A surface that mixes charged side chains with nonpolar ones poses an awkward problem for a binder, which has to cover the greasy parts without stranding polar groups away from water. The surface here belonged to a DNA-binding protein from Verrucomicrobiota, possibly a single domain of it, and the binder was a 113-residue nanobody. All structures and binding effects below, however plausible, were predicted and not measured.

The target sequence was: MKLPLLAFVAVLSLATARAETPTYTAADAAKHVGETATVTDKVEGAYQAKGGNIFLNMGGTHPNAPFTAFIPSTSAEKFPDFKKMEGATISVTGKITAHKDKAEIVVRDPEQLTVKDAAADKGEGEKTEPNKTEEASPSPAAP

The starting nanobody was: QVQLVESGGGLVQPGRSLRLSCAASGYTGRYPLTAWYRQAPGKQRELVASISSEDKTKYADSVKGRFTISRDNGKNTVYLQMNSLKPEDTAVYYCNVVYTSYWGQGTQVTVSS

Co-folded model of the target and the binder:
């Protein structure tokens, strides 16, 4: 009967791995500046500024969103389809910092960012014909 | 339950080609199966190639011109064609649905003379 006990221990190990990053809402993130955590909330706006930085404003409408996932321009090419995150609930993992009186996490790797609704109906409607390709594509090799 | 299965890895001589496949089952999420990463021993995992929902492709500089990412309509499968392989391409290759925690177990690619 020792094997079943080892299986329980393995399950507990998975649970503890998930518990290592505490999770907050966007509204609560500012209380936790300095912590490495996961912020989970709805993306109310996703845009790329002049210069290439990407902002995912969460937990409120801009300009009043309490939390932003900030993607530096040097990492922006790693984040395809970021605009499709508008309206989705996402989890953003990293160190919570303060920037211009708002909480943010700097996101450099797509692994820091998880869409929570993997069963969304809209995922299937994206069998795309690029009617109008998104030009200004950084790679002219993509038509 | 989402499962991603990589295949097509192996041992090849420099200059040869391999085609990797990544098949997804149980995935109906918002984003397509879209990226290949690799991890060589002692190194951090790095993005190799990605493909957007609009079929826009991106490549790491080290593989541009040699590797091609593509998607098979209707089979929920993404491919990585790897031509002109070099010893520095030796790594475990992983597929991933971008913006998710869904990863395959990886497939080993070894390029040695």
């Amino acid at each position: 009967m020792k094997l079943p006990l080892l299986a329980f221990v393995a399950v507990l190990s998975l649970a503890t791995a998930r518990a290592e990053t505490p999770t907050y809402t966007a509204a609560d993130a500012a209380k936790h500046v300095g912590e490495t955590a996961t912020v989970t909330d709805k993306v109310e706006g996703a845009y790329q500024a002049k210069g290439g930085n990407i902002f995912l404003n969460m937990g409120g409408t801009h300009p009043n969103a309490p939390f932003t996932a900030f993607i530096p321009s040097t990492s922006a090419e790693k984040f395809p389809d970021f605009k499709k995150m508008e309206g989705a609930t996402i989890s953003v993992t990293g160190k919570i910092t303060a920037h211009k009186d708002k909480a943010e996490i700097v996101v450099r790797d797509p692994e820091q960012l998880t869409v929570k609704d993997a069963a969304a109906d809209k995922g299937e409607g994206e069998k795309t014909e690029p009617n109008k390709t998104e030009e200004a594509s950084p790679s002219p090799a993509a038509p | 339950q989402v499962q991603l299965v990589e295949s097509g890895g192996g041992l090849v001589q420099p200059g040869r080609s391999l085609r990797l496949s990544c098949a997804a089952s149980g995935y109906t999420g918002r984003y397509p199966l879209t990226a290949w990463y690799r991890q060589a021993p002692g190194k951090q995992r790095e993005l190799v190639a990605s493909i957007s929902s609009e079929d826009k492709t991106k490549y790491a500089d080290s593989v541009k011109g040699r590797f091609t990412i593509s998607r098979d309509n209707g089979k929920n499968t993404v491919y990585l064609q790897m031509n002109s392989l070099k010893p520095e391409d030796t790594a475990v290759y992983y597929c991933n649905v971008v913006y998710t925690s869904y990863w395959g177990q990886g497939t080993q690619v070894t390029v040695s003379s």

Residues were numbered sequentially along each chain, not by an antibody scheme. A script chose the mutations, and each mutant was compared with the template, the best design up to that point. Mutations always refer to the nanobody.

The first mutant combined T28V in CDR1 with K56T in CDR2. The starting design had no reliable placement on the target, so neither Thr28 nor Lys56 had known partners. The mutant came out behind in the prediction. It could not be placed reliably either, so no contacts explained the loss.

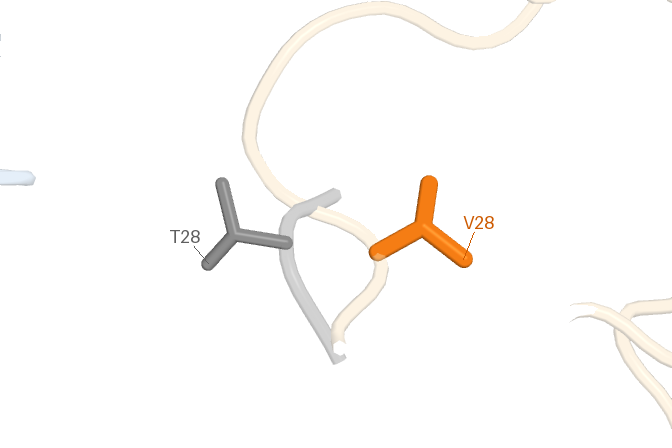
The T28V site, with no target residue near enough to draw; in all close-ups the old side chain is gray, the new one orange and target residues blue. Dashes in these pictures mark polar contacts in a single prediction; the text counts only contacts that most of the models share.

G29A added a methyl group to a CDR1 glycine that likewise had no assignable contacts. The modelled interface deteriorated, and the binding mode stayed uncertain. Alanine restricts the backbone more than glycine does, but nothing showed whether that mattered here.

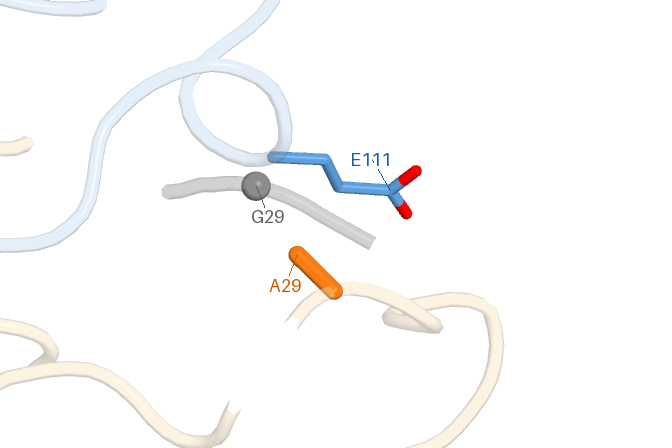
G29A, with target Glu111.

Y31Q replaced an aromatic ring in CDR1, also without defined partners, with a flexible amide. This mutant fell behind the starting design in the prediction. Gln31 had no dependable position against the target, and the cause remained unclear.

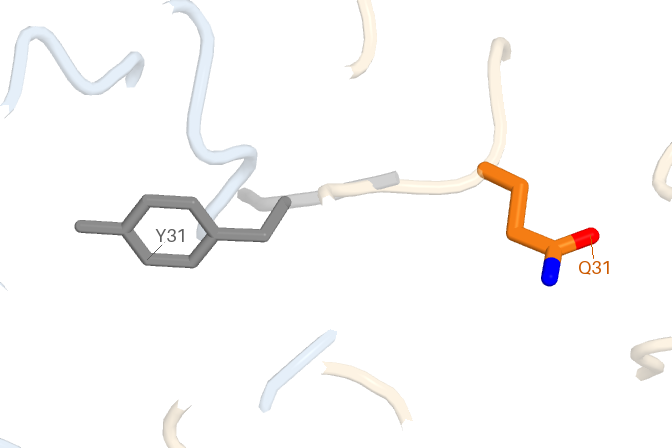
The Y31Q site, with no target residue near enough to draw.

Y31R, S52N and Y102R together altered all three CDRs, at positions whose contacts were unknown. The modelled interface deteriorated. The added arginines and amide did not settle the nanobody on a site, and the loss could not be traced to any one mutation.

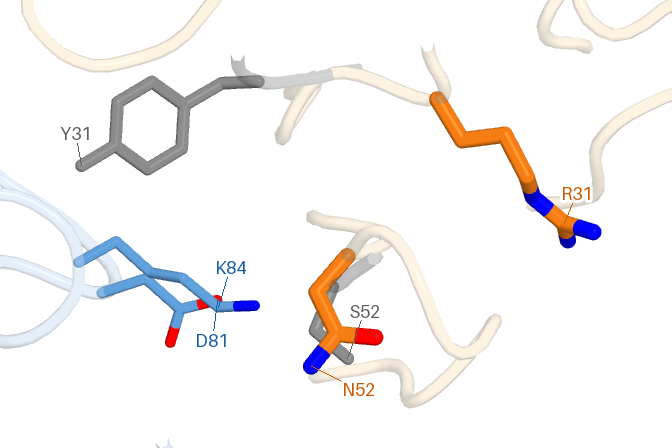
Y31R and S52N, with target Asp81 and Lys84.

Y99E put a carboxylate in place of a CDR3 tyrosine whose surroundings on the target were undefined. In the prediction it came out behind. With the placement still uncertain, the cost of losing the ring could not be separated from that of adding a charge. The starting design remained the template.

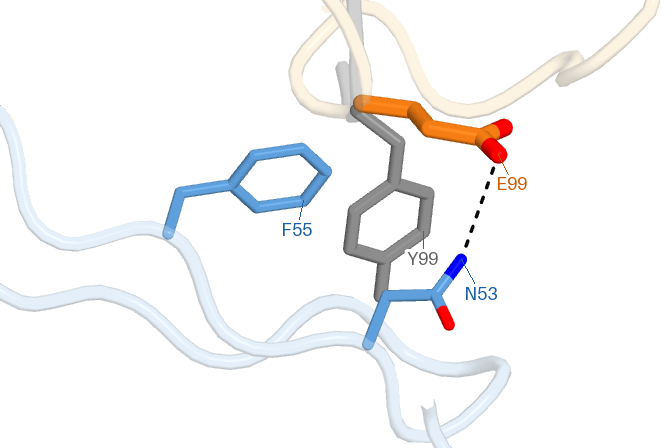
Y99E, with target Asn53 and Phe55.

L33A shortened a CDR1 side chain, while S101I made a CDR3 position larger and nonpolar. Neither Leu33 nor Ser101 had established contacts. The modelled interface improved greatly, and both mutations entered the template. The nanobody now had a credible binding mode, in which Ala33 rested against target Pro80 and Ile101 made no consistent contact. A small side chain may have let that proline approach more closely, although this pair of mutations could not show which deserved the credit.

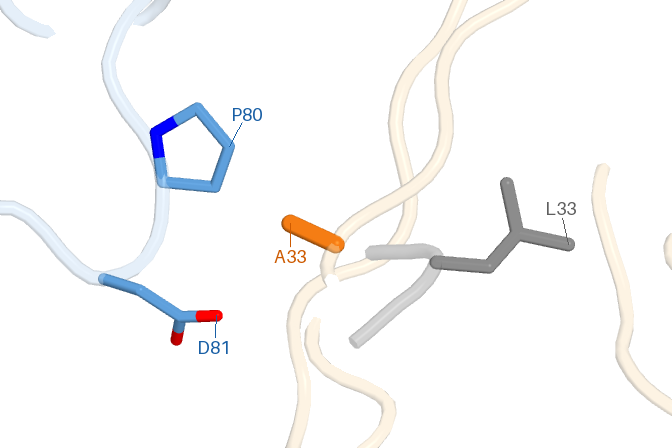
L33A, with target Pro80 and Asp81.

The next mutant carried Y27W, S50T and Y99F. In the template, Tyr27 of CDR1 had no regular partner, and Ser50 of CDR2 only grazed target Pro80. Tyr99 lay against target Phe79, Pro80, Met85, Pro110, Leu113 and Val115. Its hydroxyl hydrogen-bonded to the backbone of Pro80, and its own backbone bonded to that of Val115.

The mutant came out far behind in the prediction, and the nanobody shifted. Trp27 found no partner, while Thr50 packed against Pro80. Phe99 kept the backbone bond to Val115 but lost the hydrogen bond to Pro80 and its packing with both residues. The missing hydroxyl was a likely cause, though the other mutations could have contributed.

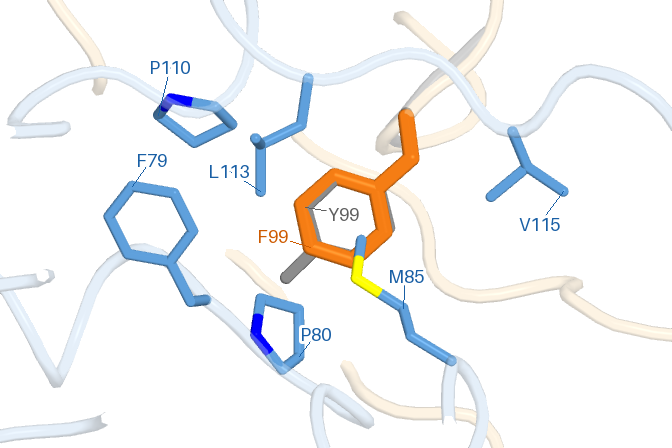
Y99F, with target Phe79, Pro80, Met85, Pro110, Leu113 and Val115.

S50N and Y99L revisited the serine at the edge of target Pro80 and the tyrosine in the nonpolar patch. The modelled interface deteriorated sharply. No reliable binding mode remained, so there were no new contacts to examine. Leucine has neither the flat ring nor the hydroxyl of tyrosine and probably suited the patch poorly, but Asn50 may have shared the blame.

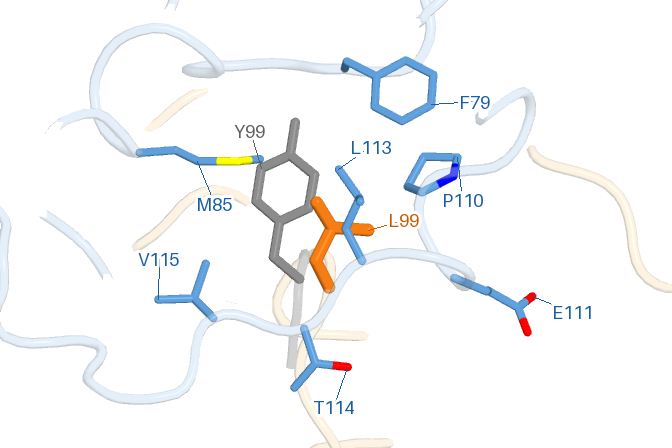
Y99L overlaid on the template's pose, with target Phe79, Met85, Pro110, Glu111, Leu113, Thr114 and Val115.

G29L, K58Y and Y102R were then tried together. Gly29 and Tyr102 had no lasting contact with the target, while Lys58 in CDR2 lay against target Glu77. This mutant came out ahead in the prediction and became the template, with all three mutations kept.

In a shifted pose, Tyr58 packed against both Glu77 and Lys78 of the target, and the nanobody's framework residue Leu47 reached target Pro110. Leu29 and Arg102 made no steady contact. An aromatic ring can lie along the methylene groups of glutamate and lysine, and it avoids placing a positive charge near Lys78. That made Tyr58 a plausible source of the gain, but it was not tested alone.

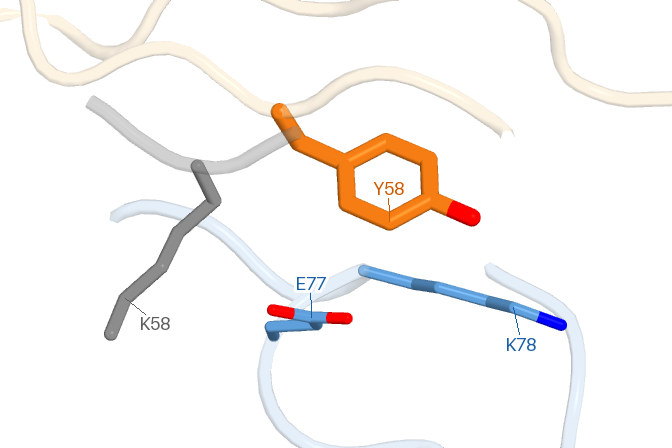
K58Y, with target Glu77 and Lys78.

Y99F on its own removed just the hydroxyl that linked Tyr99 to the backbone of target Pro80, leaving a ring for the nonpolar patch. The modelled interface deteriorated by a large margin. Phe99 still touched target Phe79, Met85, Pro110, Leu113 and Val115 and kept the backbone bond to Val115, but it lost Pro80 altogether.

The nanobody moved, so that its Ala33 gained contact with target Asp81 while its framework residues Tyr37 and Trp103 came away from target Glu111. Because this mutation stood alone, it showed that the prediction depended heavily on the hydroxyl. That group probably satisfied a backbone carbonyl beside the patch and fixed the angle at which the nanobody sat.

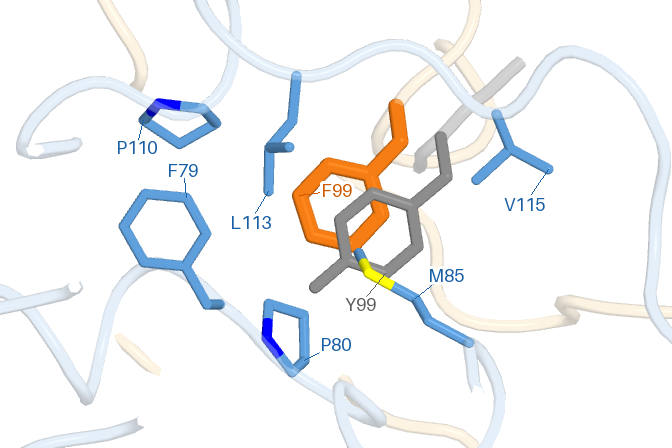
Y99F, with target Phe79, Pro80, Met85, Pro110, Leu113 and Val115.

A33L restored the original leucine where Ala33 packed against target Pro80. The mutant came out behind in the prediction. Leu33 still touched Pro80, but the pose changed. The nanobody's Ser53 lost its side-chain and backbone hydrogen bonds to target Asp81, and its Val98 moved from target Pro80 to Pro110.

New contacts, from Lys56 to target Pro80 and a hydrogen bond from Tyr99 to target Asp81, evidently did not compensate. The larger side chain seemed to act as a wedge, which supported a role for Ala33 in the earlier gain without ruling one out for Ile101.

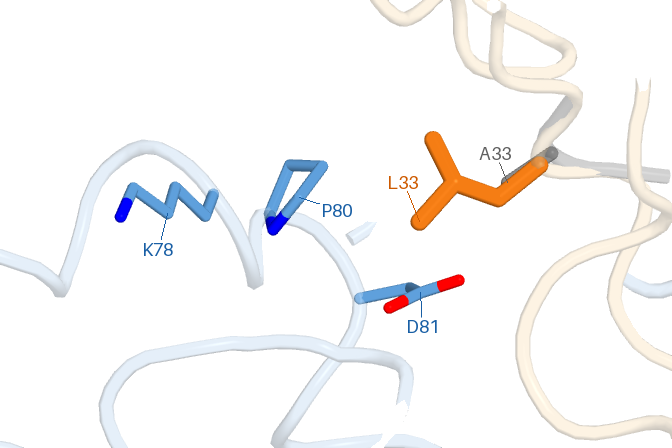
A33L, with target Lys78, Pro80 and Asp81.

S52L and Y58I both fell in CDR2, where Ser52 packed against target Pro80 and Tyr58 against target Glu77 and Lys78. The prediction put this mutant far behind, with no dependable placement on the target. Leucine may have crowded Pro80, and the branched isoleucine may have been a poor substitute for a flat ring. The two effects could not be separated.

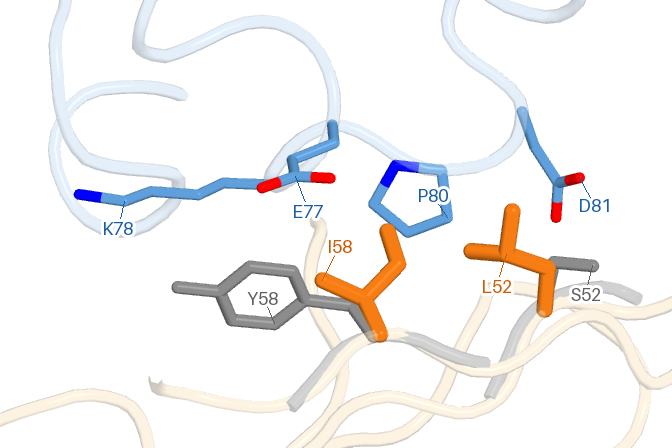
S52L and Y58I overlaid on the template's pose, with target Glu77, Lys78, Pro80 and Asp81.

Y99M and I101L changed CDR3, where Tyr99 filled the nonpolar patch and Ile101 just brushed target Thr114. The modelled interface deteriorated severely, and the binding mode became uncertain. Methionine is nonpolar but cannot reproduce the tyrosine's hydrogen bond to target Pro80. Given the result with phenylalanine, position 99 was the likelier cause, although I101L was not tested separately.

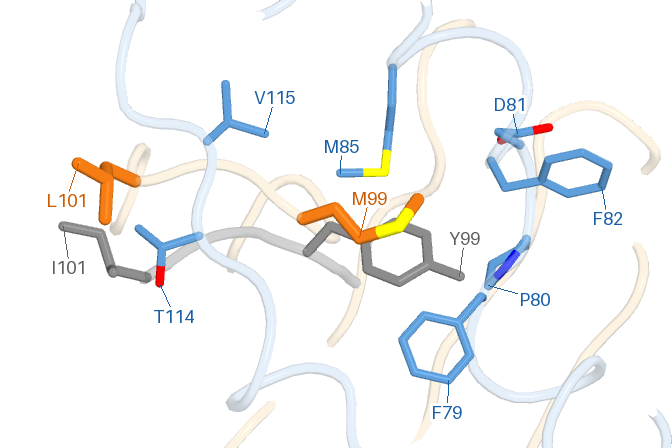
Y99M and I101L, with target Phe79, Pro80, Asp81, Phe82, Met85, Thr114 and Val115.

P32K exchanged a rigid CDR1 proline, which had no persistent target contact, for a flexible, positively charged lysine. The modelled interface improved, and Lys32 was carried into the template. The pose shifted, but the lysine found no steady partner, so direct contacts did not explain the gain. A looser loop next to Ala33 or a longer-range attraction to acidic target residues might have helped.

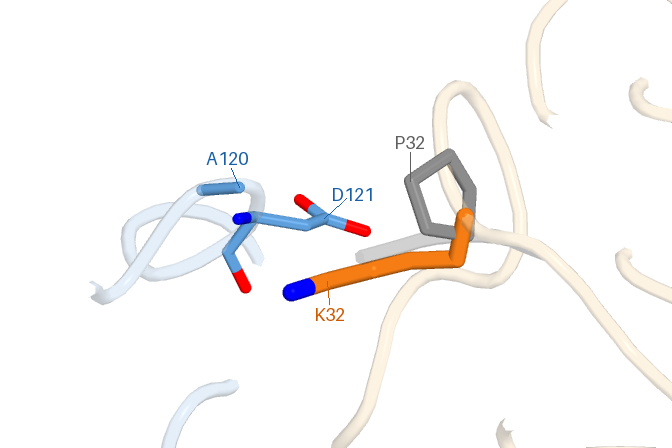
P32K, with target Ala120 and Asp121.

T28G removed a CDR1 side chain that made only glancing contact with target Glu124. The mutant came out about level in the prediction, and the template kept Thr28. Gly28 had no consistent contact and the pose shifted, suggesting that the touch on Glu124 had been worth little.

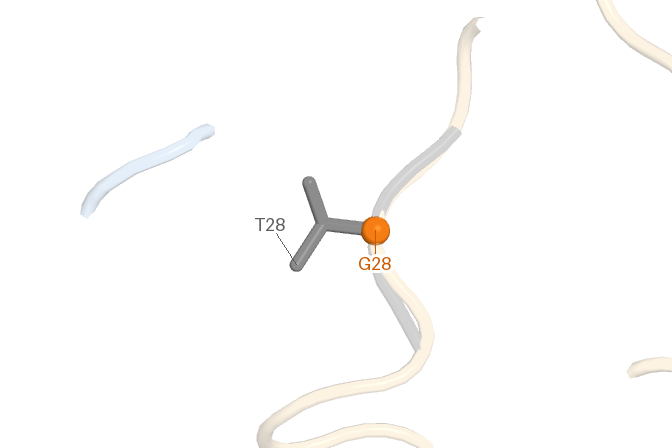
The T28G site, with no target residue near enough to draw.

The best design overall was the P32K mutant, which carried G29L, P32K, L33A, K58Y, S101I and Y102R. It came out far ahead of the starting nanobody in the prediction and had a well-defined modelled interface.

Its sequence was: QVQLVESGGGLVQPGRSLRLSCAASGYTLRYKATAWYRQAPGKQRELVASISSEDKTYYADSVKGRFTISRDNGKNTVYLQMNSLKPEDTAVYYCNVVYTIRWGQGTQVTVSS

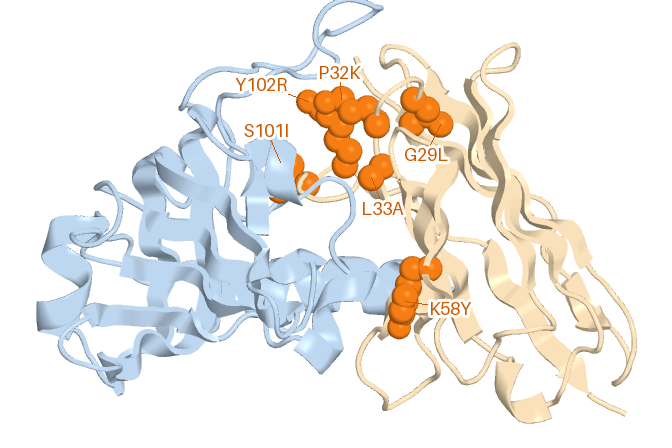
The whole final complex, with the target pale blue, the nanobody pale orange and the side chains that differ from the start as orange spheres.

The predictions favored, above all, a tyrosine at binder position 99. Its ring covered the target patch formed by Phe79, Pro80, Met85, Pro110, Leu113 and Val115, while its hydroxyl bonded to the Pro80 backbone and its main chain to Val115. Around target Pro80 they favored close packing by a small Ala33, alongside Val98, with Ser53 hydrogen-bonding to target Asp81 and Lys84. The favored design also laid the aromatic Tyr58 across target Glu77 and Lys78, and had lysine in place of proline at position 32 for reasons that stayed unclear.

Framework residues completed the modelled interface, although none was mutated to test its worth. Leu47 packed against target Lys78 and Pro110, and Tyr37 hydrogen-bonded to target Asp109. Tyr37 and Trp103 packed against target Glu111, which formed a salt bridge with the nanobody's Arg45.

The predictions argued against replacing Tyr99, even with phenylalanine, and against the bulk of leucine at position 33. Less certainly, they disfavored enlarging Ser50 or Ser52 beside target Pro80 and giving up the ring at position 58, changes that were tried only in combination with others.